How does a binder grip a surface that mixes bare backbone, nonpolar side chains and charges of both signs? Our target, an ArsR/SmtB family transcription factor from Pelagibacterium, poses this problem where a helix ends in a loop beside a pair of strands. The binder is a nanobody. All the structures and outcomes here come from computational prediction of the interface, and none is measured.

Target sequence: MTEIGVIGANSVVSTQDRNSVIFTAISDPHRRAIVERLARNGPMTVGELSTPFAISAPAISRHLKVLEAAGVVRRTVDRQWRVCQLELAGLRQVRSWLETVLTAND

Starting nanobody: EVQLVESGGGLVQAGGSLRLFCAASGFTFDIIGMAWLRQAPGKRREWVALIRRSGKTWYADSVKDRFTISRDNAKNTVSLQMNSLKPEDTAIYFCARRDSGEYSLWGQGTQVTVSS

This is the structural model for those sequences.
Amino acid sequence: MTEIGVIGANSVVSTQDRNSVIFTAISDPHRRAIVERLARNGPMTVGELSTPFAISAPAISRHLKVLEAAGVVRRTVDRQWRVCQLELAGLRQVRSWLETVLTAND
Amino acid sequence: EVQLVESGGGLVQAGGSLRLFCAASGFTFDIIGMAWLRQAPGKRREWVALIRRSGKTWYADSVKDRFTISRDNAKNTVSLQMNSLKPEDTAIYFCARRDSGEYSLWGQGTQVTVSS
């Protein structure tokens, strides 16, 4: 039997909801690769992210939409270029949750 | 010889300013993007500021409005003006050539130390 593991009503539910959005967005290996490249290299255009050695080109735009909808990536327009950057707040929230779980065994 | 050489690092008090310089040689400078990155002790190297060949710039959130990257294509230099320095800005600062969103050439780095 799988129970929804909610301890404490209001704060835990809100945190888990946001964590689920972030986890879903980064569950895909291609989306994790995009996040890793942006973390290492800083802002990149869609064209730069579509190189043959980084991510499959046909799926790049769809993956970026998923990441943007989850608040993991933001896009800005600079003339004709779409530039993608990491948005770190959600990732830091997931890190904080993981740290809570890991330190509960200390 | 293809190389990047950073200079201008040093010790500065919190709230102070410092300007870093990077001299590039051995490649066609005006068609390439350039960046500054930094690595604090025990931390991963992180990007700080980017400048594309067009002159368009981007900054990490932690330095936005305090740091300014610029380039001089006639002198093959890129610089980083750092204002309102904080102790957390203490790091080795690296100049890097950026091609297609990747870093393809690094300098040796210059130390910046911000005392409180």

Numbering runs sequentially along each chain, without an antibody scheme. At the start, the binder's W47, L50 and W58 lie against the target's loop at P43, while CDR3 gathers around target N41 at the end of the helix. Each round tests a binder mutation against the running best, initially this starting design.

We begin with Y103R, and predicted binding deteriorates sharply. In CDR3, Y103 rests against target N41 and hydrogen-bonds to its backbone. With arginine, the complex cannot be modelled with confidence. Arginine can donate hydrogen bonds, so the missing ingredient may be the aromatic ring.

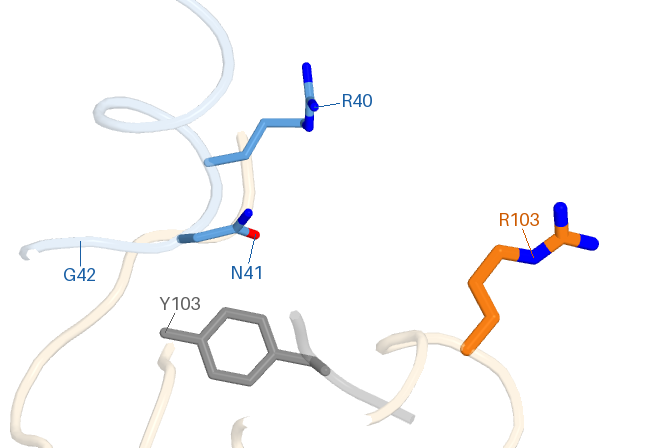
Y103R overlaid on the earlier pose near target R40, N41 and G42, with the old side chain gray, the new one orange and target residues blue. The close-ups each come from a single predicted structure, whose polar contacts are dashed; the text counts only contacts that most of the models share.

The outcome of E102I is no real change in predicted binding. This CDR3 glutamate forms a salt bridge with target R37 and a hydrogen bond to N41, whereas isoleucine only grazes them. Binder G101 also loses its backbone bond to N41. New hydrogen bonds, from binder S54 to target D78 and from the binder's Y59 backbone to target Q85, may compensate. We keep E102.

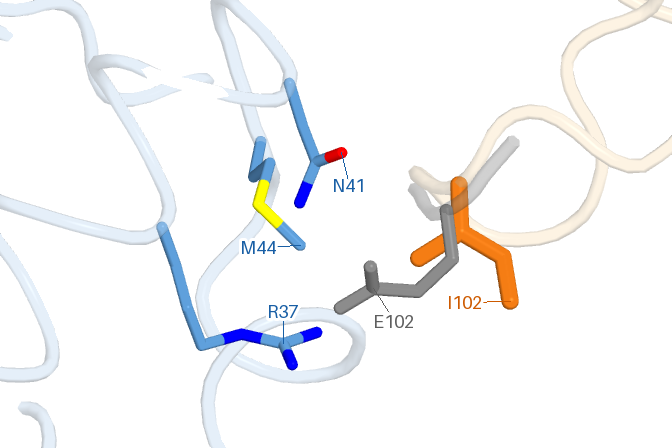
E102I beside target R37, N41 and M44.

For W58D, the computed verdict is strongly unfavorable. The CDR2 tryptophan covers target P43 and V83, and the aspartate variant finds no reliable placement. A small, charged group is presumably a poor cover for these nonpolar side chains.

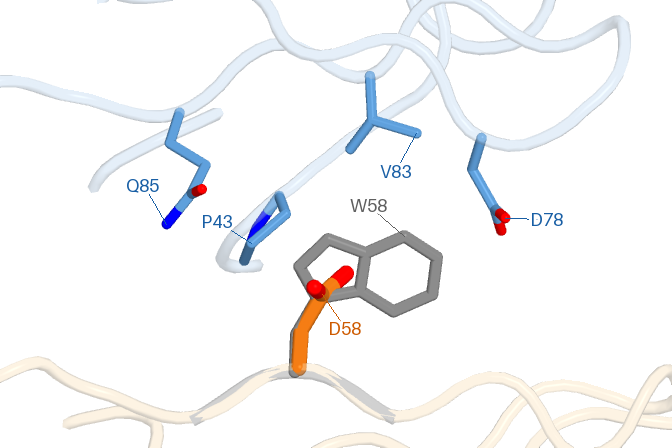
W58D overlaid on the earlier pose, with target P43, D78, V83 and Q85.

Should S100D be made, recognition of the target is predicted to continue essentially unaltered. This CDR3 serine brushes target M44 and E48, and aspartate brushes only E48. Such marginal contact may explain why a like charge is tolerated. A salt bridge from binder D61 to target R74 also disappears, and the mutation is not kept.

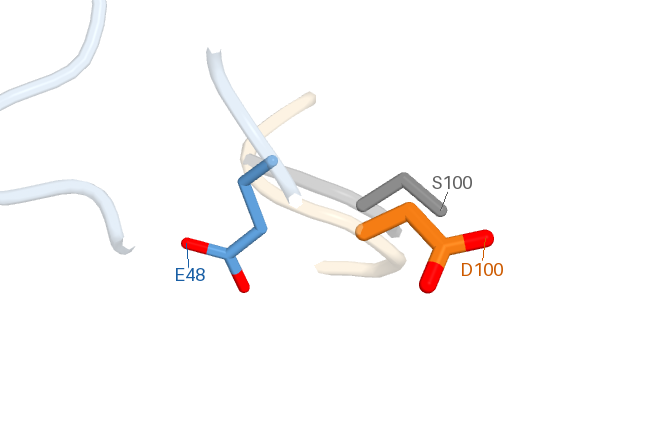
S100D beside target E48.

Y103D, in summary, is a large predicted setback. Aspartate gives up the ring that lies against target N41, and no trustworthy complex emerges. Both charges have now fared badly here, which suggests that the loss of tyrosine matters more than the sign of its replacement.

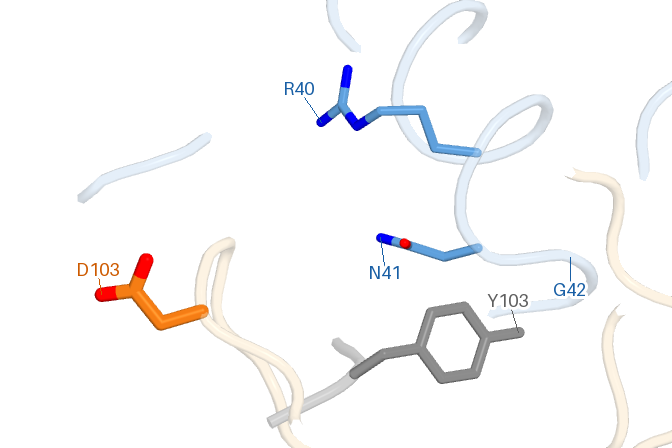
Y103D overlaid on the earlier pose, with target R40, N41 and G42.

The expected effect of G101K on affinity is severely detrimental. In CDR3, G101 hydrogen-bonds through its backbone to target N41, and with lysine the binding arrangement becomes uncertain. Glycine takes little room and permits unusual backbone angles, either of which may matter here.

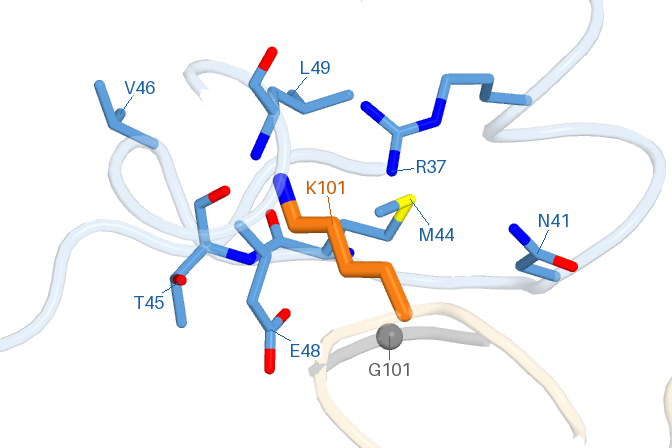
G101K overlaid on the earlier pose, with target R37, N41, M44 and E48 among the residues drawn.

With L50S, modelled binding deteriorates greatly relative to the running best. The CDR2 leucine sits against target P43, while the serine variant has no dependable docking position. A short polar side chain probably leaves a gap beside the proline ring.

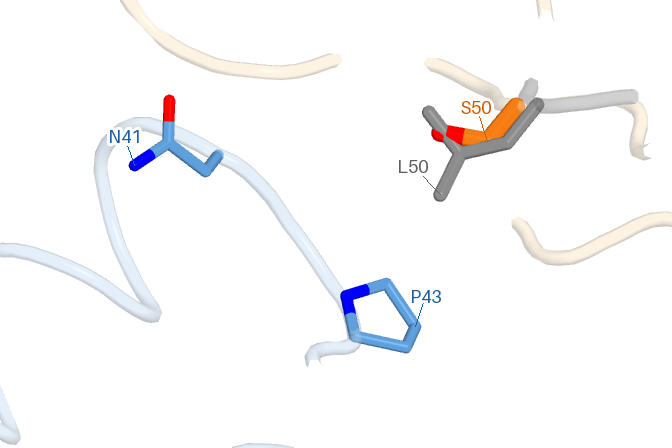
L50S beside target N41 and P43.

The outcome of W58Y is a large loss of predicted binding. Tyrosine is a conservative replacement, yet the fit over target P43 and V83 gives way to an unresolved complex. Aromatic character alone seems insufficient, and the broader two-ring surface of tryptophan may be needed.

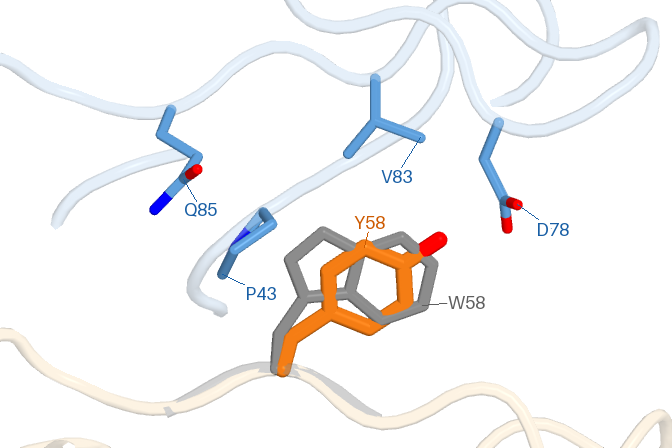
W58Y overlaid on the earlier pose, with target P43, D78, V83 and Q85.

For E102R, the computed verdict is favorable, and it becomes the running best. The glutamate's bonds to target R37 and N41 vanish, and arginine makes no lasting contact in their place. Binder S54 and Y59 gain bonds to target D78 and Q85, and G101 loses its bond to N41. The same shifts accompany the neutral E102I, so they do not explain the gain. Together, the two variants suggest that the original salt bridge is dispensable.

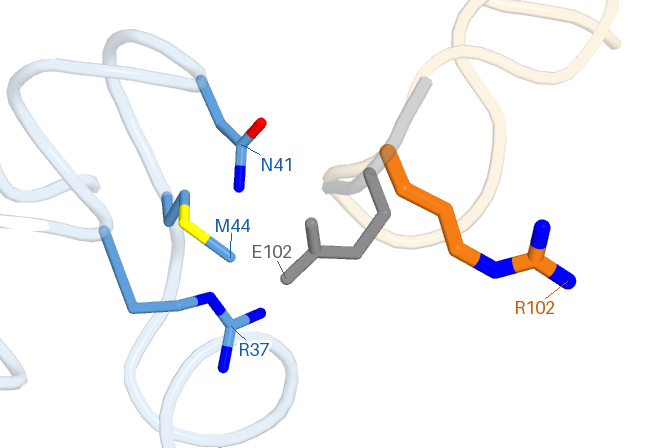
E102R beside target R37, N41 and M44.

Should G101S be added, recognition is predicted to deteriorate. Glycine now only skims target N41, M44 and E48. Serine presses against E48, and binder R98 gains a salt bridge to that residue. The added contacts do not account for the decline, but even a small side chain may constrain the loop.

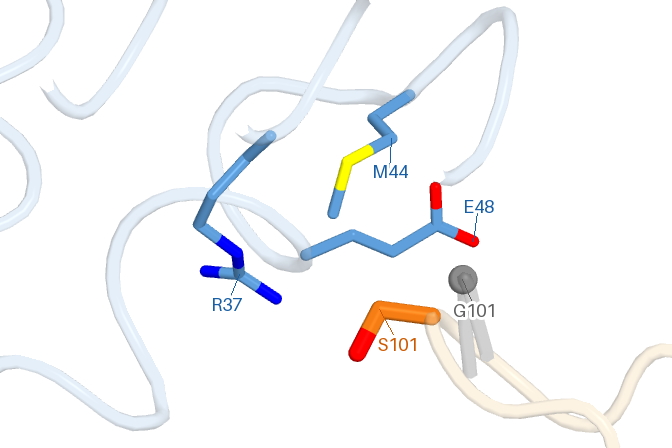
G101S beside target R37, M44 and E48.

G101D amounts to a major predicted setback. The glycine's light contacts give way to a complex with no credible orientation. Repulsion from target E48 could contribute, but lysine and serine also fare worse than glycine, so space or backbone shape is the more general inference.

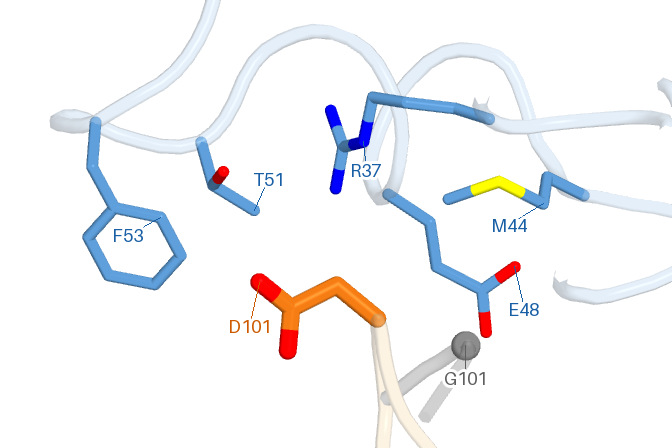
G101D with target R37, M44, E48, T51 and F53.

The expected effect on affinity of Y103R, now alongside R102, is severely detrimental. The tyrosine's contact and hydrogen bond with target N41 are again exchanged for an uncertain complex. Its importance appears to hold with either charge next door.

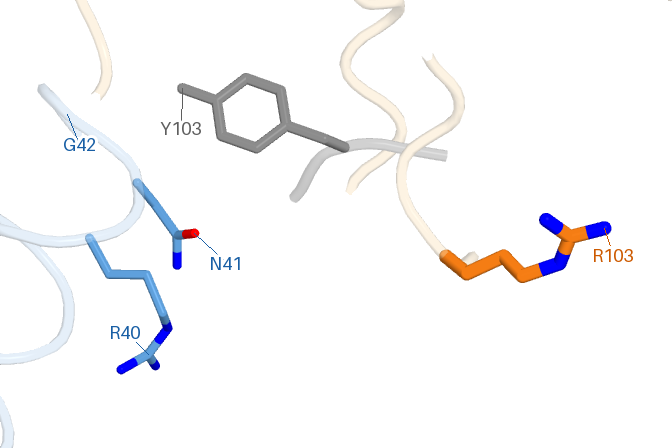
Y103R overlaid on the pose of the E102R design, with target R40, N41 and G42.

With K56S, predicted binding stays about level. In CDR2, lysine leans on target D78, while serine hydrogen-bonds to it. The bonds from binder S54 and Y59 are lost, but so is a like-charge approach between binder K64 and target R74. These changes may roughly cancel, and we keep lysine.

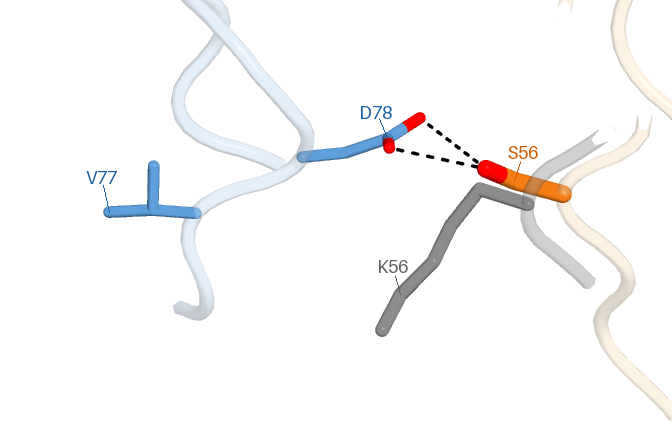
K56S beside target V77 and D78.

The outcome of I31T is a gain in predicted binding, and it joins E102R in the running best. This CDR1 position becomes smaller and more polar, but neither residue holds a contact with the target. The contacts leave the gain unexplained.

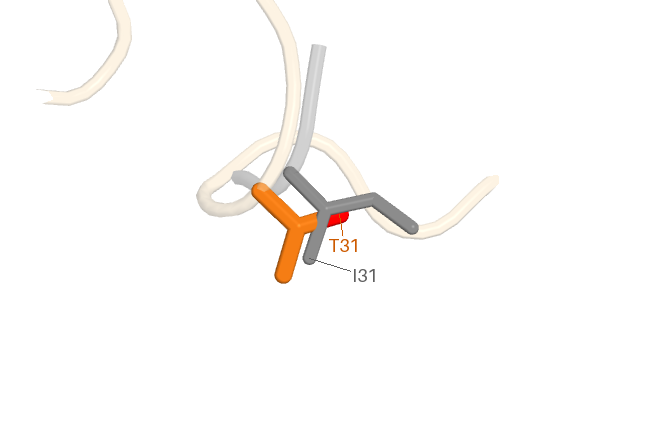
I31T, with no target residue close enough to be drawn.

For R52K, the computed verdict is unfavorable. This CDR2 arginine, paired with target E48 at the start, now forms a salt bridge with D78, and lysine preserves it. Binder W47 gains contact with target Q85 and D61 pairs with R74, but S54 loses its bond to D78. Arginine's flat, branched tip may organize this polar cluster better than a single amino group can.

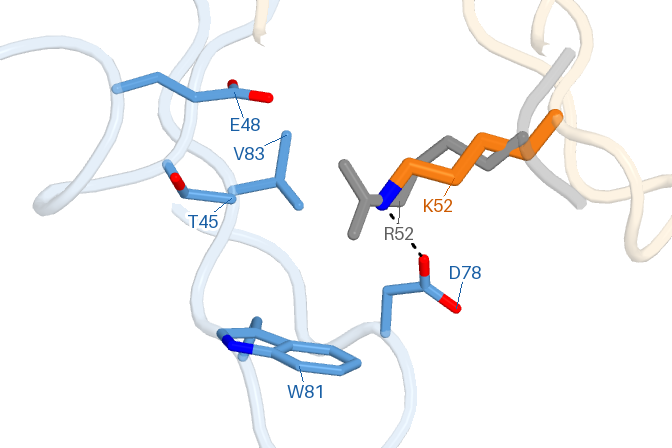
R52K with target T45, E48, D78, W81 and V83.

Should W58R be made, recognition is predicted to deteriorate steeply. By now the tryptophan lies against target P43, D78 and V83 and hydrogen-bonds to T76. Arginine is long and can donate hydrogen bonds, yet yields no convincing complex. As with aspartate and tyrosine, the likely deficit is tryptophan's broad surface.

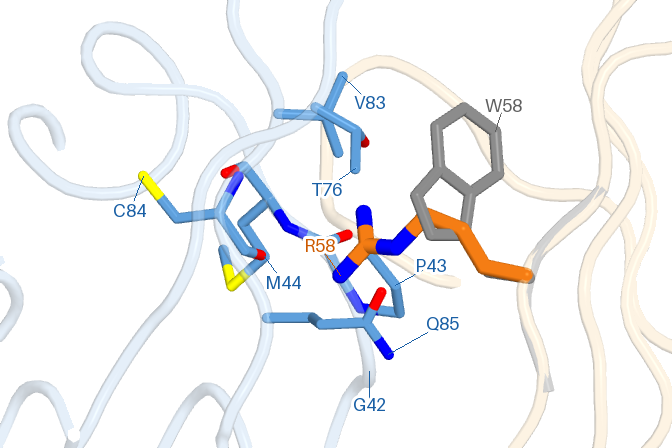
W58R overlaid on the earlier pose, with target P43, T76, V83 and Q85 among the residues drawn.

G33V amounts to a predicted improvement, and we carry it forward. Neither residue at this CDR1 position keeps in touch with the target, but the interface rearranges. Binder D61 and R98 gain salt bridges to target R92 and E48 respectively, G101 switches its backbone bond from E48 to R37, and L50 loses contact with P43. Valine may act indirectly, by adjusting how the binder's loops sit together.

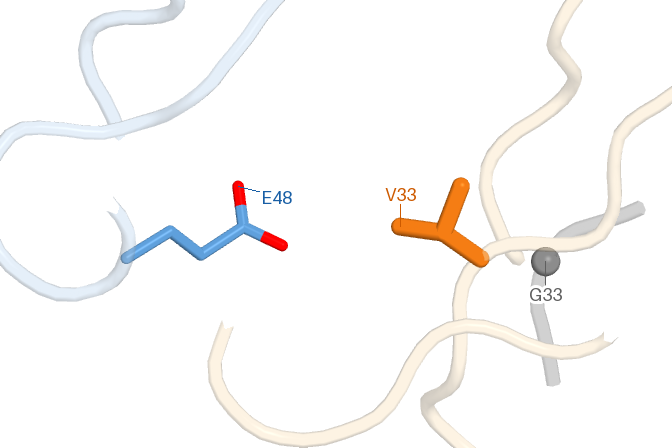
G33V with target E48.

The overall best is I31T+G33V+E102R. Its predicted binding is far better than that of the start, although the modelled interface is only moderately confident.

Final nanobody: EVQLVESGGGLVQAGGSLRLFCAASGFTFDTIVMAWLRQAPGKRREWVALIRRSGKTWYADSVKDRFTISRDNAKNTVSLQMNSLKPEDTAIYFCARRDSGRYSLWGQGTQVTVSS

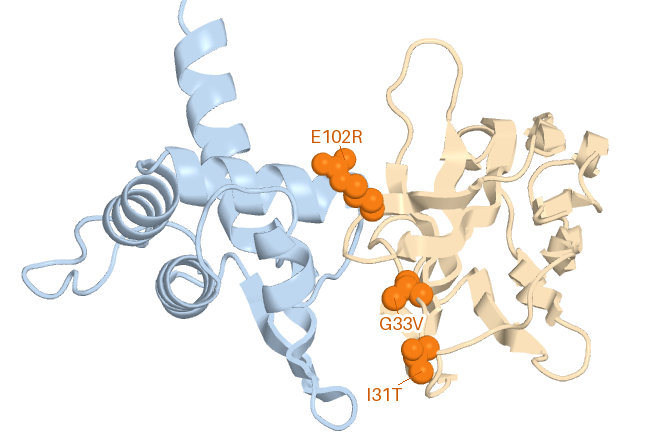
The final complex, with the target pale blue, the binder pale orange and the side chains that differ from the start as orange spheres.

What does this target want? The predictions favor aromatic cover for its N41 to P43 stretch and the neighboring strands: tryptophan at binder position 58 over P43, T76 and V83, and tyrosine at 103 against N41. Binder W47 and R98 also grip this stretch, though neither is varied. Around that core, the predictions prefer arginine to lysine at 52, facing target D78, and glycine at 101. They favor leucine over serine at 50, although its contact with P43 is absent from the final model.

The predictions argue against charged replacements at binder positions 58 and 103, against even tyrosine at 58, and against adding a side chain at 101. Positions 56 and 100 tolerate the mutations tried. All three computed gains come from residues with no stable target contact, T31, V33 and R102, so the predictions favor preserving the core while varying the positions around it.